The target is a glycine-rich domain-containing protein from Actinomycetes, possibly a single domain of it.

Target sequence: MKNPRTLISSDLFGKLAARVGKDEGIDLTLAERIVEQTLVFLVACGQNPGAKLAPSNATDPGWHAFILHTKAYTEFCERVAGRFIHHLPITNEDIRSGNALARTLRALERTGYRVDRDLWQRTPTCMNTCNHPCHDSDDDDGDEDDGK

Starting minibinder: GMEKFYELLRKYLAGEKVDDKEFLKALKEVSLDEFLEVLKKIPIESIKNIDPVLAEQMKFYIEAAKKGELSKSDVRSIKKFTKAVIEEKIKNQ

Structure prediction before any mutation:
Amino acid sequence: MKNPRTLISSDLFGKLAARVGKDEGIDLTLAERIVEQTLVFLVACGQNPGAKLAPSNATDPGWHAFILHTKAYTEFCERVAGRFIHHLPITNEDIRSGNALARTLRALERTGYRVDRDLWQRTPTCMNTCNHPCHDSDDDDGDEDDGK
Amino acid sequence: GMEKFYELLRKYLAGEKVDDKEFLKALKEVSLDEFLEVLKKIPIESIKNIDPVLAEQMKFYIEAAKKGELSKSDVRSIKKFTKAVIEEKIKNQ
């Protein structure tokens, strides 16, 4: 299985991981894993046009960080998908269901890149980090506990 | 509150200058419900003269908000993204 961080330059990877670590208040190792899985997800989106793949709440910060590098993000999307990949809010129950997760995991595995299964659980892995668990009660978390 | 954040977000998305620290403070003071209501009020046509990638992404969010397609978790993600955008502007000053 290929290392997902090789999908982008080492300099960009380092910048994204640093941003995620700062935004989420997590160690660099976890931030790097989040960025890696964000990249695998975007490749999967590119290989599966029209599929409704469910992003992980754990990898969402990596996606936000990447979009801020707008030129690099656009170039990456063109390379892996031939189109711009919007950051998609999960907008219906099917996307958040077990079927959507299973479909997404299959797509990630087909990329040939290393899949970090812990970051793709139905319960966000931030509930299992060395920090306190995130408030993941389906859509019932109003607190702003961003990456300080 | 909500009206101040609306004014600042609308100006920012229209390519007008805003005080980034004031913008960040206003964002932090609105609830998720208030943030969603602000998104619903932004005229899509007013989003211009900013980074085209950010414009396209914000239009996508605002369209989804107006259609009632955003869960609370989605709104939280968008608010976090908006915070990151403002913080990046501050960092690059």
């Amino acid at each position: 299985m290929k290392n997902p961080r090789t999908l982008i330059s080492s300099d960009l990877f380092g910048k994204l991981a640093a941003r995620v670590g700062k935004d989420e208040g997590i160690d660099l190792t976890l931030a790097e894993r989040i960025v890696e899985q964000t990249l695998v997800f975007l490749v999967a989106c590119g290989q599966n046009p029209g599929a409704k793949l469910a992003p992980s709440n754990a990898t969402d910060p990596g996606w936000h960080a990447f979009i801020l590098h707008t030129k690099a993000y656009t170039e990456f999307c063109e390379r892996v998908a031939g189109r711009f990949i919007h950051h998609l809010p999960i907008t219906n129950e099917d996307i958040r269901s077990g079927n959507a997760l299973a479909r997404t995991l299959r797509a990630l595995e087909r990329t040939g890149y290393r899949v970090d299964r812990d970051l793709w659980q139905r319960t966000p892995t931030c509930m299992n980090t060395c920090n306190h668990p995130c408030h993941d009660s389906d859509d019932d978390d109003g607190d702003e506990d961003d990456g300080k | 509150g909500m009206e101040k954040f609306y004014e600042l977000l609308r100006k920012y998305l229209a390519g007008e200058k805003v005080d980034d620290k004031e913008f960040l403070k206003a964002l932090k003071e609105v609830s998720l419900d208030e943030f969603l209501e602000v998104l619903k009020k932004i005229p899509i046509e007013s989003i211009k003269n900013i980074d085209p990638v950010l414009a396209e992404q914000m239009k996508f969010y605002i369209e989804a908000a107006k259609k009632g397609e955003l869960s609370k978790s989605d709104v939280r993600s968008i608010k976090k993204f908006t915070k990151a955008v403002i913080e990046e502007k501050i960092k690059n000053q």

All structures and binding outcomes here are computational predictions; none is an experimental measurement.

## Mutant 1: V53->I and A84->P

Replacing V53->I and A84->P in the starting binder is predicted to impair binding. I53 lies against target T70 and F84, as the valine does. In binder helix 5, A84 makes a backbone hydrogen bond to target R19, which P84 exchanges for contact with target L68. Hydrogen bonds from binder E56 and the S77 backbone also disappear. Proline may distort the helix, although the two replacements are not tested separately. The start remains the running best.

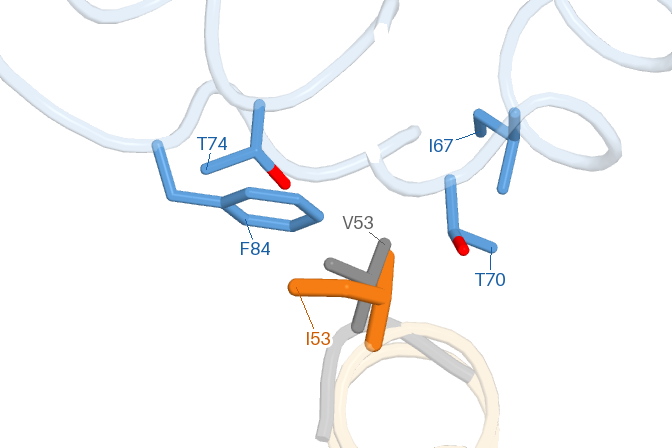
V53->I near target T70 and F84, with the old side chain gray, the new one orange and target residues blue. Here and below, any dashes link polar atoms that lie close in one sampled model; the text follows the consensus of the predictions, so the two can differ.

## Mutant 2: I78->L and K83->E

With I78->L and K83->E, both in helix 5, computed binding goes down sharply. In the running best, I78 rests on target P89 and K83 has no stable partner on the target. The mutant cannot be placed reliably, so contacts cannot tell us whether the altered branching or the reversed charge is responsible.

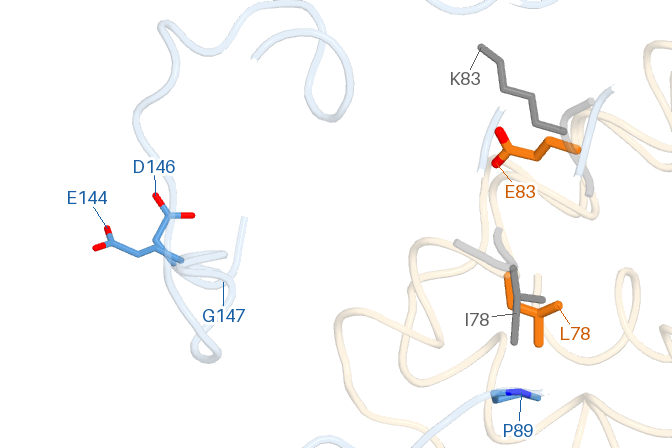
I78->L and K83->E, with target P89, E144 and D146.

## Mutant 3: L32->T and K79->H

The pair L32->T and K79->H is predicted to be strongly deleterious. Neither original residue holds a steady contact with the target, and the mutant has no dependable binding geometry, so the interface offers no explanation. One possibility is that a polar, beta-branched threonine in helix 3 unsettles the binder's own fold.

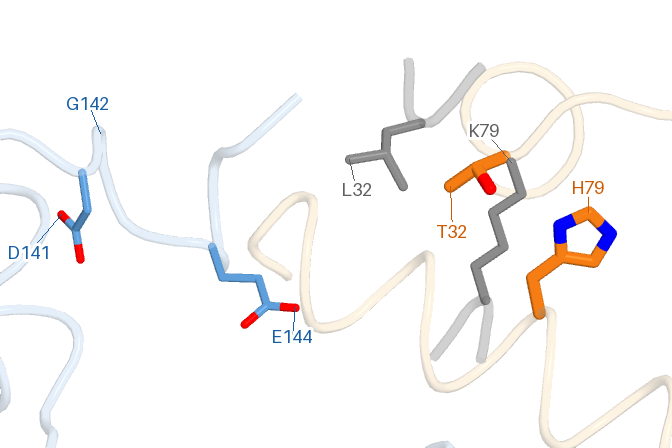
L32->T and K79->H, with target D141, G142 and E144.

## Mutant 4: K72->R and I78->L

Computed binding goes down with K72->R and I78->L. Binder K72 grazes target D139, whereas R72 finds no lasting partner. L78 leaves target P89 and only brushes H64. The binder shifts, and its E56 comes away from target F84. Both mutants containing L78 fare worse, which casts suspicion on this seemingly conservative replacement without isolating it.

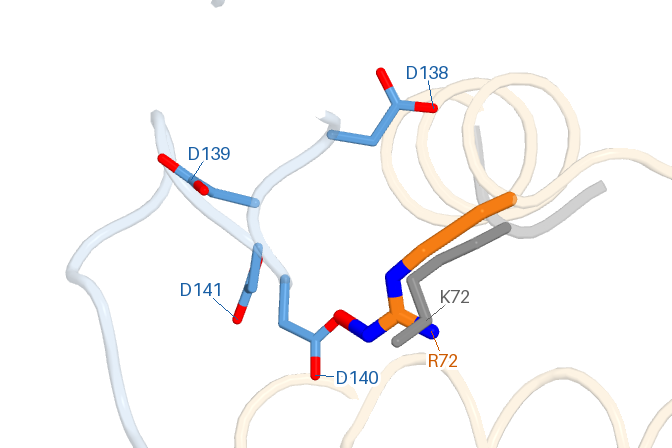
K72->R beside target D138, D139, D140 and D141.

## Mutant 5: L54->I and Q57->E

Together, L54->I and Q57->E in helix 4 are predicted to improve binding. I54 keeps the leucine's contact with target T70. Like the glutamine, E57 lies against target H86 and hydrogen-bonds to the backbone of H87. It stops packing against H87, but adds contact with target F84 and a hydrogen bond to H86, interactions that binder E56 gives up as the binder moves.

A carboxylate is a good hydrogen-bond acceptor and may suit this histidine-rich patch, though I54 could also contribute. Both replacements are carried forward in the new running best.

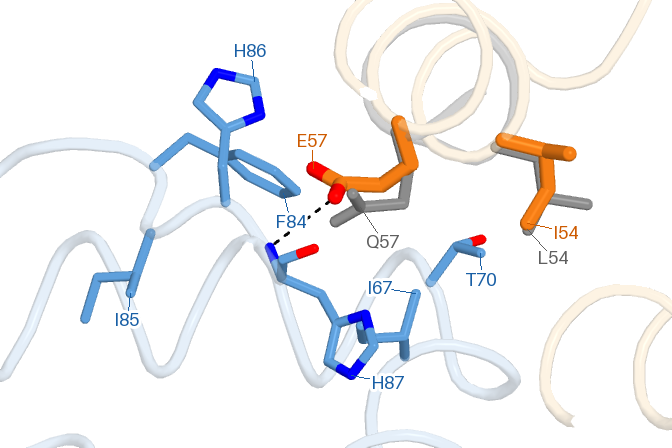
Q57->E and L54->I, with target T70, F84, H86 and H87.

## Mutant 6: F60->P and I78->R

Combining F60->P with I78->R is predicted to impair binding severely. Binder F60 sits against target H86, while P60 moves to L88 and P89. Binder I78 has no steady target contact in the running best, and R78 only skims target H64 and H87. In the shifted complex, binder Y61 gains target P89, but E57 loses its packing against target F84 and H86, and the S77 backbone loses its hydrogen bond to target H64. Either replacement could be behind these losses.

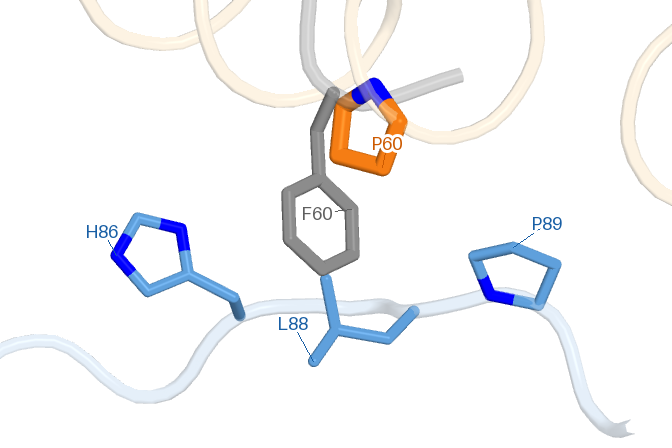
F60->P beside target H86, L88 and P89.

## Mutant 7: S73->E and I78->R

When S73->E accompanies I78->R, computed binding falls steeply. The original S73 lightly touches target N57 and R96, and the mutant gives no trustworthy arrangement from which to read new contacts. R78 is shared with mutant 6, suggesting that a long, charged side chain is poorly tolerated there.

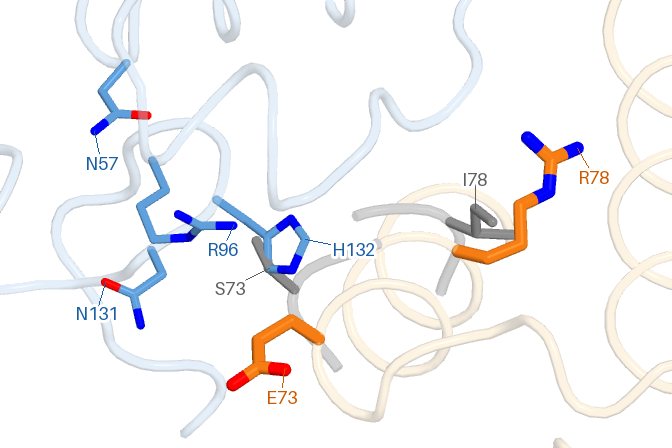
S73->E and I78->R, with target N57, R96, N131 and H132.

## Mutant 8: Y61->F and I78->R

Y61->F with I78->R is predicted to be highly deleterious. Binder Y61 packs against target H87 and hydrogen-bonds to its side chain and backbone. F61, lacking the hydroxyl, hardly reaches H87, and R78 makes similarly faint contact. The binder repositions and gains interactions, including a salt bridge from its K80 to target E24, but E57 loses target F84 and the S77 backbone loses target H64. With R78 present, the decline cannot be assigned to the missing hydroxyl.

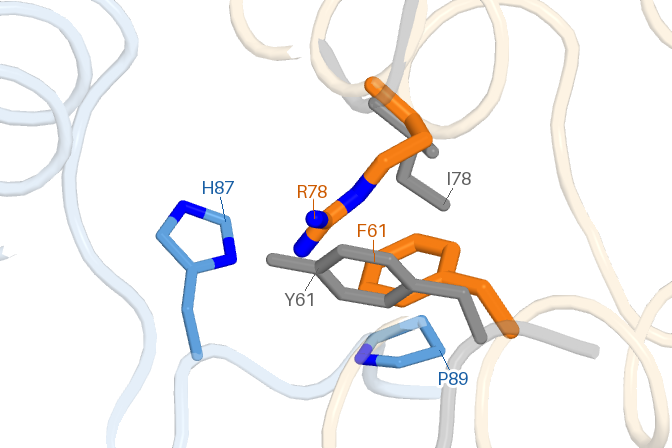
Y61->F and I78->R, with target H87 and P89.

## Mutant 9: A14->S and F60->P

Computed binding goes up with A14->S and F60->P. Position 14, in helix 1, has no stable target contact before or after. P60 again trades target H86 for L88 and P89, a nonpolar surface that plausibly suits its compact ring. As the binder resettles, Y61 gains target P89, and E57 leaves target F84 and H86 to hydrogen-bond with the side chains of H64 and H87.

This mutant becomes the running best. Mutant 6 has the same proline on the same parent, so its decline probably comes from R78.

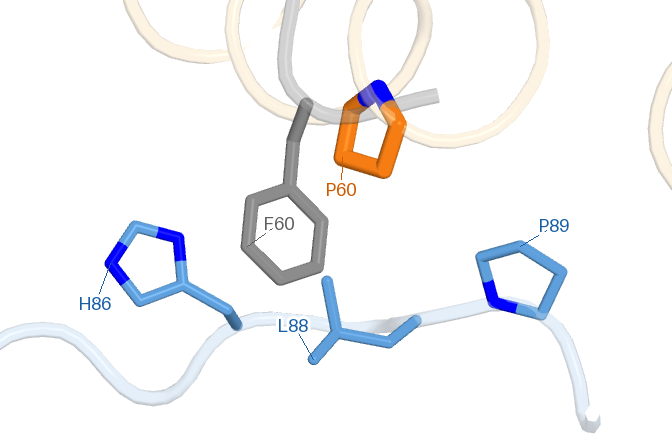
F60->P, with target H86, L88 and P89.

## Mutant 10: L27->A and S73->H

The replacements L27->A and S73->H are predicted to be beneficial. In the running best, S73 has no steady partner on the target. H73 lies against target N57 and hydrogen-bonds to both N57 and D60, presumably because its larger polar side chain spans a gap that serine cannot. Position 27, in helix 2, makes no lasting target contact as either residue. H73 is therefore the likelier cause, although it is not tested alone. Both replacements join the running best.

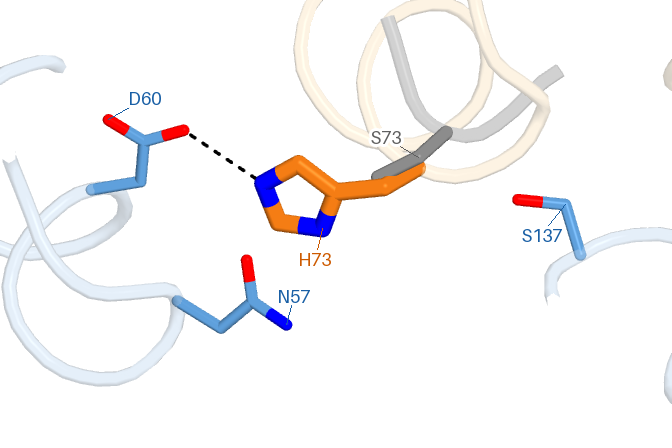
S73->H near target N57, D60 and S137.

## Mutant 11: E57->Y and I78->E

Introducing E57->Y and I78->E lowers computed binding. Y57 keeps the glutamate's hydrogen bond to target H64 and its packing against I67 and H87. It adds packing against H64 but loses the hydrogen bond to H87. E78 lacks even the isoleucine's light touch on target H64, and the binder shifts, drawing its A84 off target R19. The cost could lie in the lost hydrogen bond, the removal of I78, or both.

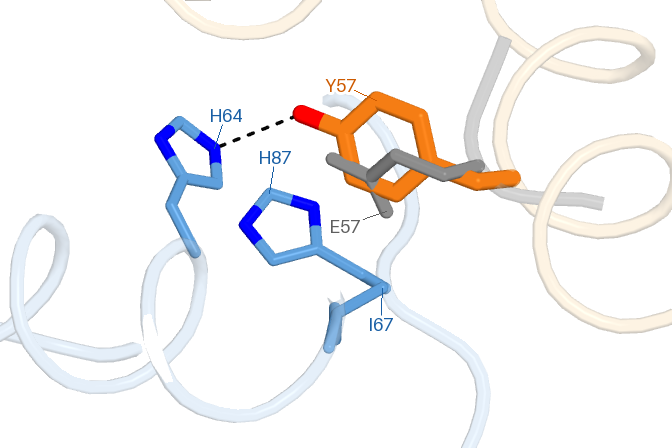
E57->Y among target H64, I67 and H87.

## Mutant 12: A64->N and L70->F

A64->N with L70->F is predicted to be neutral. Binder position 64 grazes target P89 as either residue. L70, in a binder loop, rests on P89, while F70 does not. Binder D74 also loses P89, and E57 gains packing against target H64. These P89 contacts may be dispensable, or the gain may offset them. The running best is unchanged.

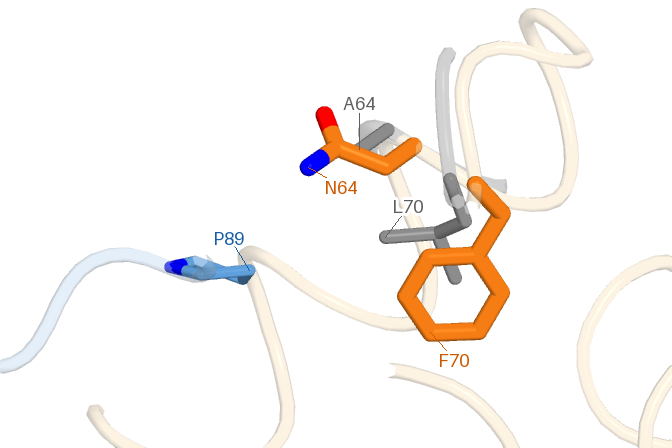
A64->N and L70->F, with target P89.

## Mutant 13: L32->A and R76->N

Computed binding stays about level with L32->A and R76->N. Neither residue at position 32 steadily engages the target, and N76 gives up only the arginine's marginal contact with target D141. So little change at the interface fits the outcome. Neither replacement is kept.

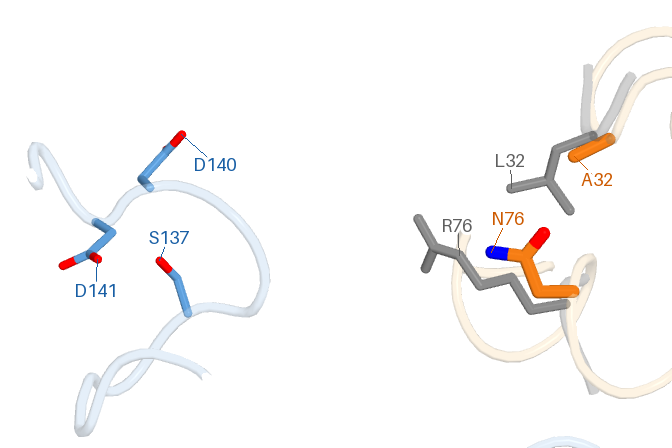
R76->N and L32->A, with target S137, D140 and D141.

## Mutant 14: R76->H and F81->H

Pairing R76->H with F81->H is predicted to impair binding greatly. In the running best, R76 only just reaches target D141, whereas F81 nestles against target H64, I67 and L68. The mutant cannot be positioned with confidence. Since mutant 13 tolerates the loss of R76, H81 is the stronger suspect: a smaller, polar ring is probably a poor match for this largely hydrophobic patch.

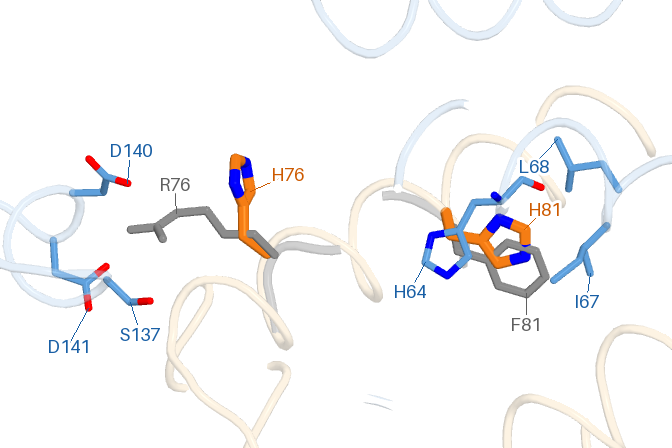
F81->H and R76->H laid onto the running best's pose, with target H64, I67, L68 and D141.

## Mutant 15: E57->Q and Y61->F

With E57->Q and Y61->F, computed binding goes down by a wide margin. Yet Q57 keeps the hydrogen bonds to target H64 and H87 and the packing against I67 and H87. F61 keeps target H87 and P89 and adds L68. Binder S77 gains a hydrogen bond to target D60, while A84 loses target R19.

These contacts do not explain so large a drop. The charge of E57 or the hydroxyl of Y61 may matter, although Y61 makes no hydrogen bond to the target in the running best.

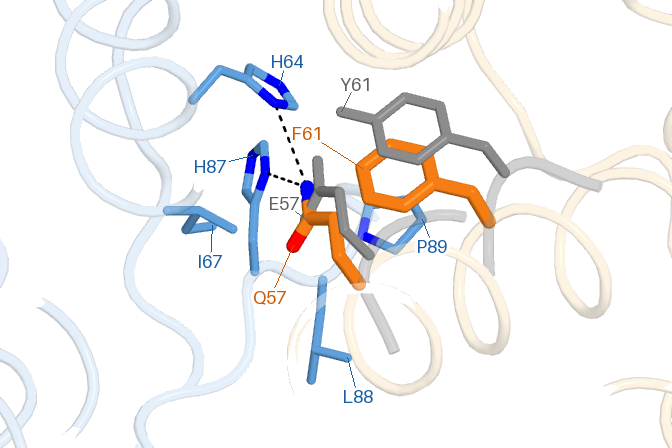
E57->Q and Y61->F, with target H64, I67, H87, L88 and P89.

## What the predictions favor

The overall best is mutant 10, carrying A14->S, L27->A, L54->I, Q57->E, F60->P and S73->H. Its predicted binding is far better than that of the start, and its interface is modelled with confidence.

Final sequence: GMEKFYELLRKYLSGEKVDDKEFLKAAKEVSLDEFLEVLKKIPIESIKNIDPVIAEEMKPYIEAAKKGELSKHDVRSIKKFTKAVIEEKIKNQ

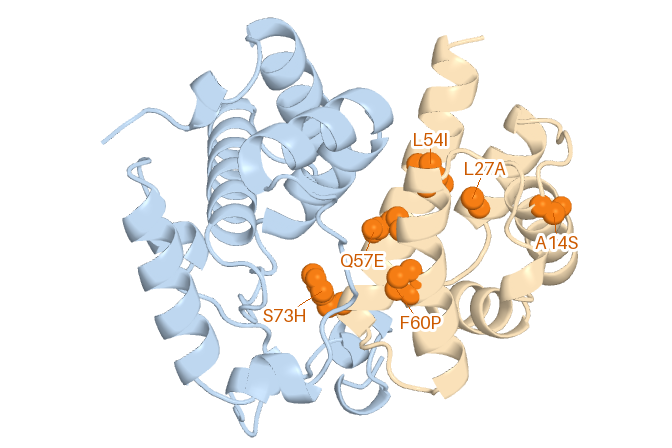
The final complex, with the target pale blue, the binder pale orange and side chains that differ from the start as orange spheres.

Binder helices 4 and 5 carry most of the interface. The predictions favor nonpolar side chains on the target's hydrophobic patches: binder F81 against H64, I67 and L68, supported by binder A84 and V85 on L68. Binder V53 and I54 cover target T70, while a compact P60 meets target L88 and P89, and Y61 meets H87 and P89.

The favored polar groups are a glutamate at binder position 57 for target H64 and H87, and a histidine at 73 for target N57 and D60. Binder D51 and S77 hydrogen-bond to target T70 and H64, respectively. Binder E87 and E88 form salt bridges with target R19, E87 also with K22, and binder K80 with target E24, though none of these supporting polar residues is varied.

The predictions argue against proline at 84, histidine at 81, phenylalanine at 61, and tyrosine or glutamine in place of E57, all inferred from paired replacements. They also favor keeping I78: it has little contact with the target, yet every mutant with leucine, arginine or glutamate there has lower computed binding, perhaps because isoleucine helps hold the binding helices in place.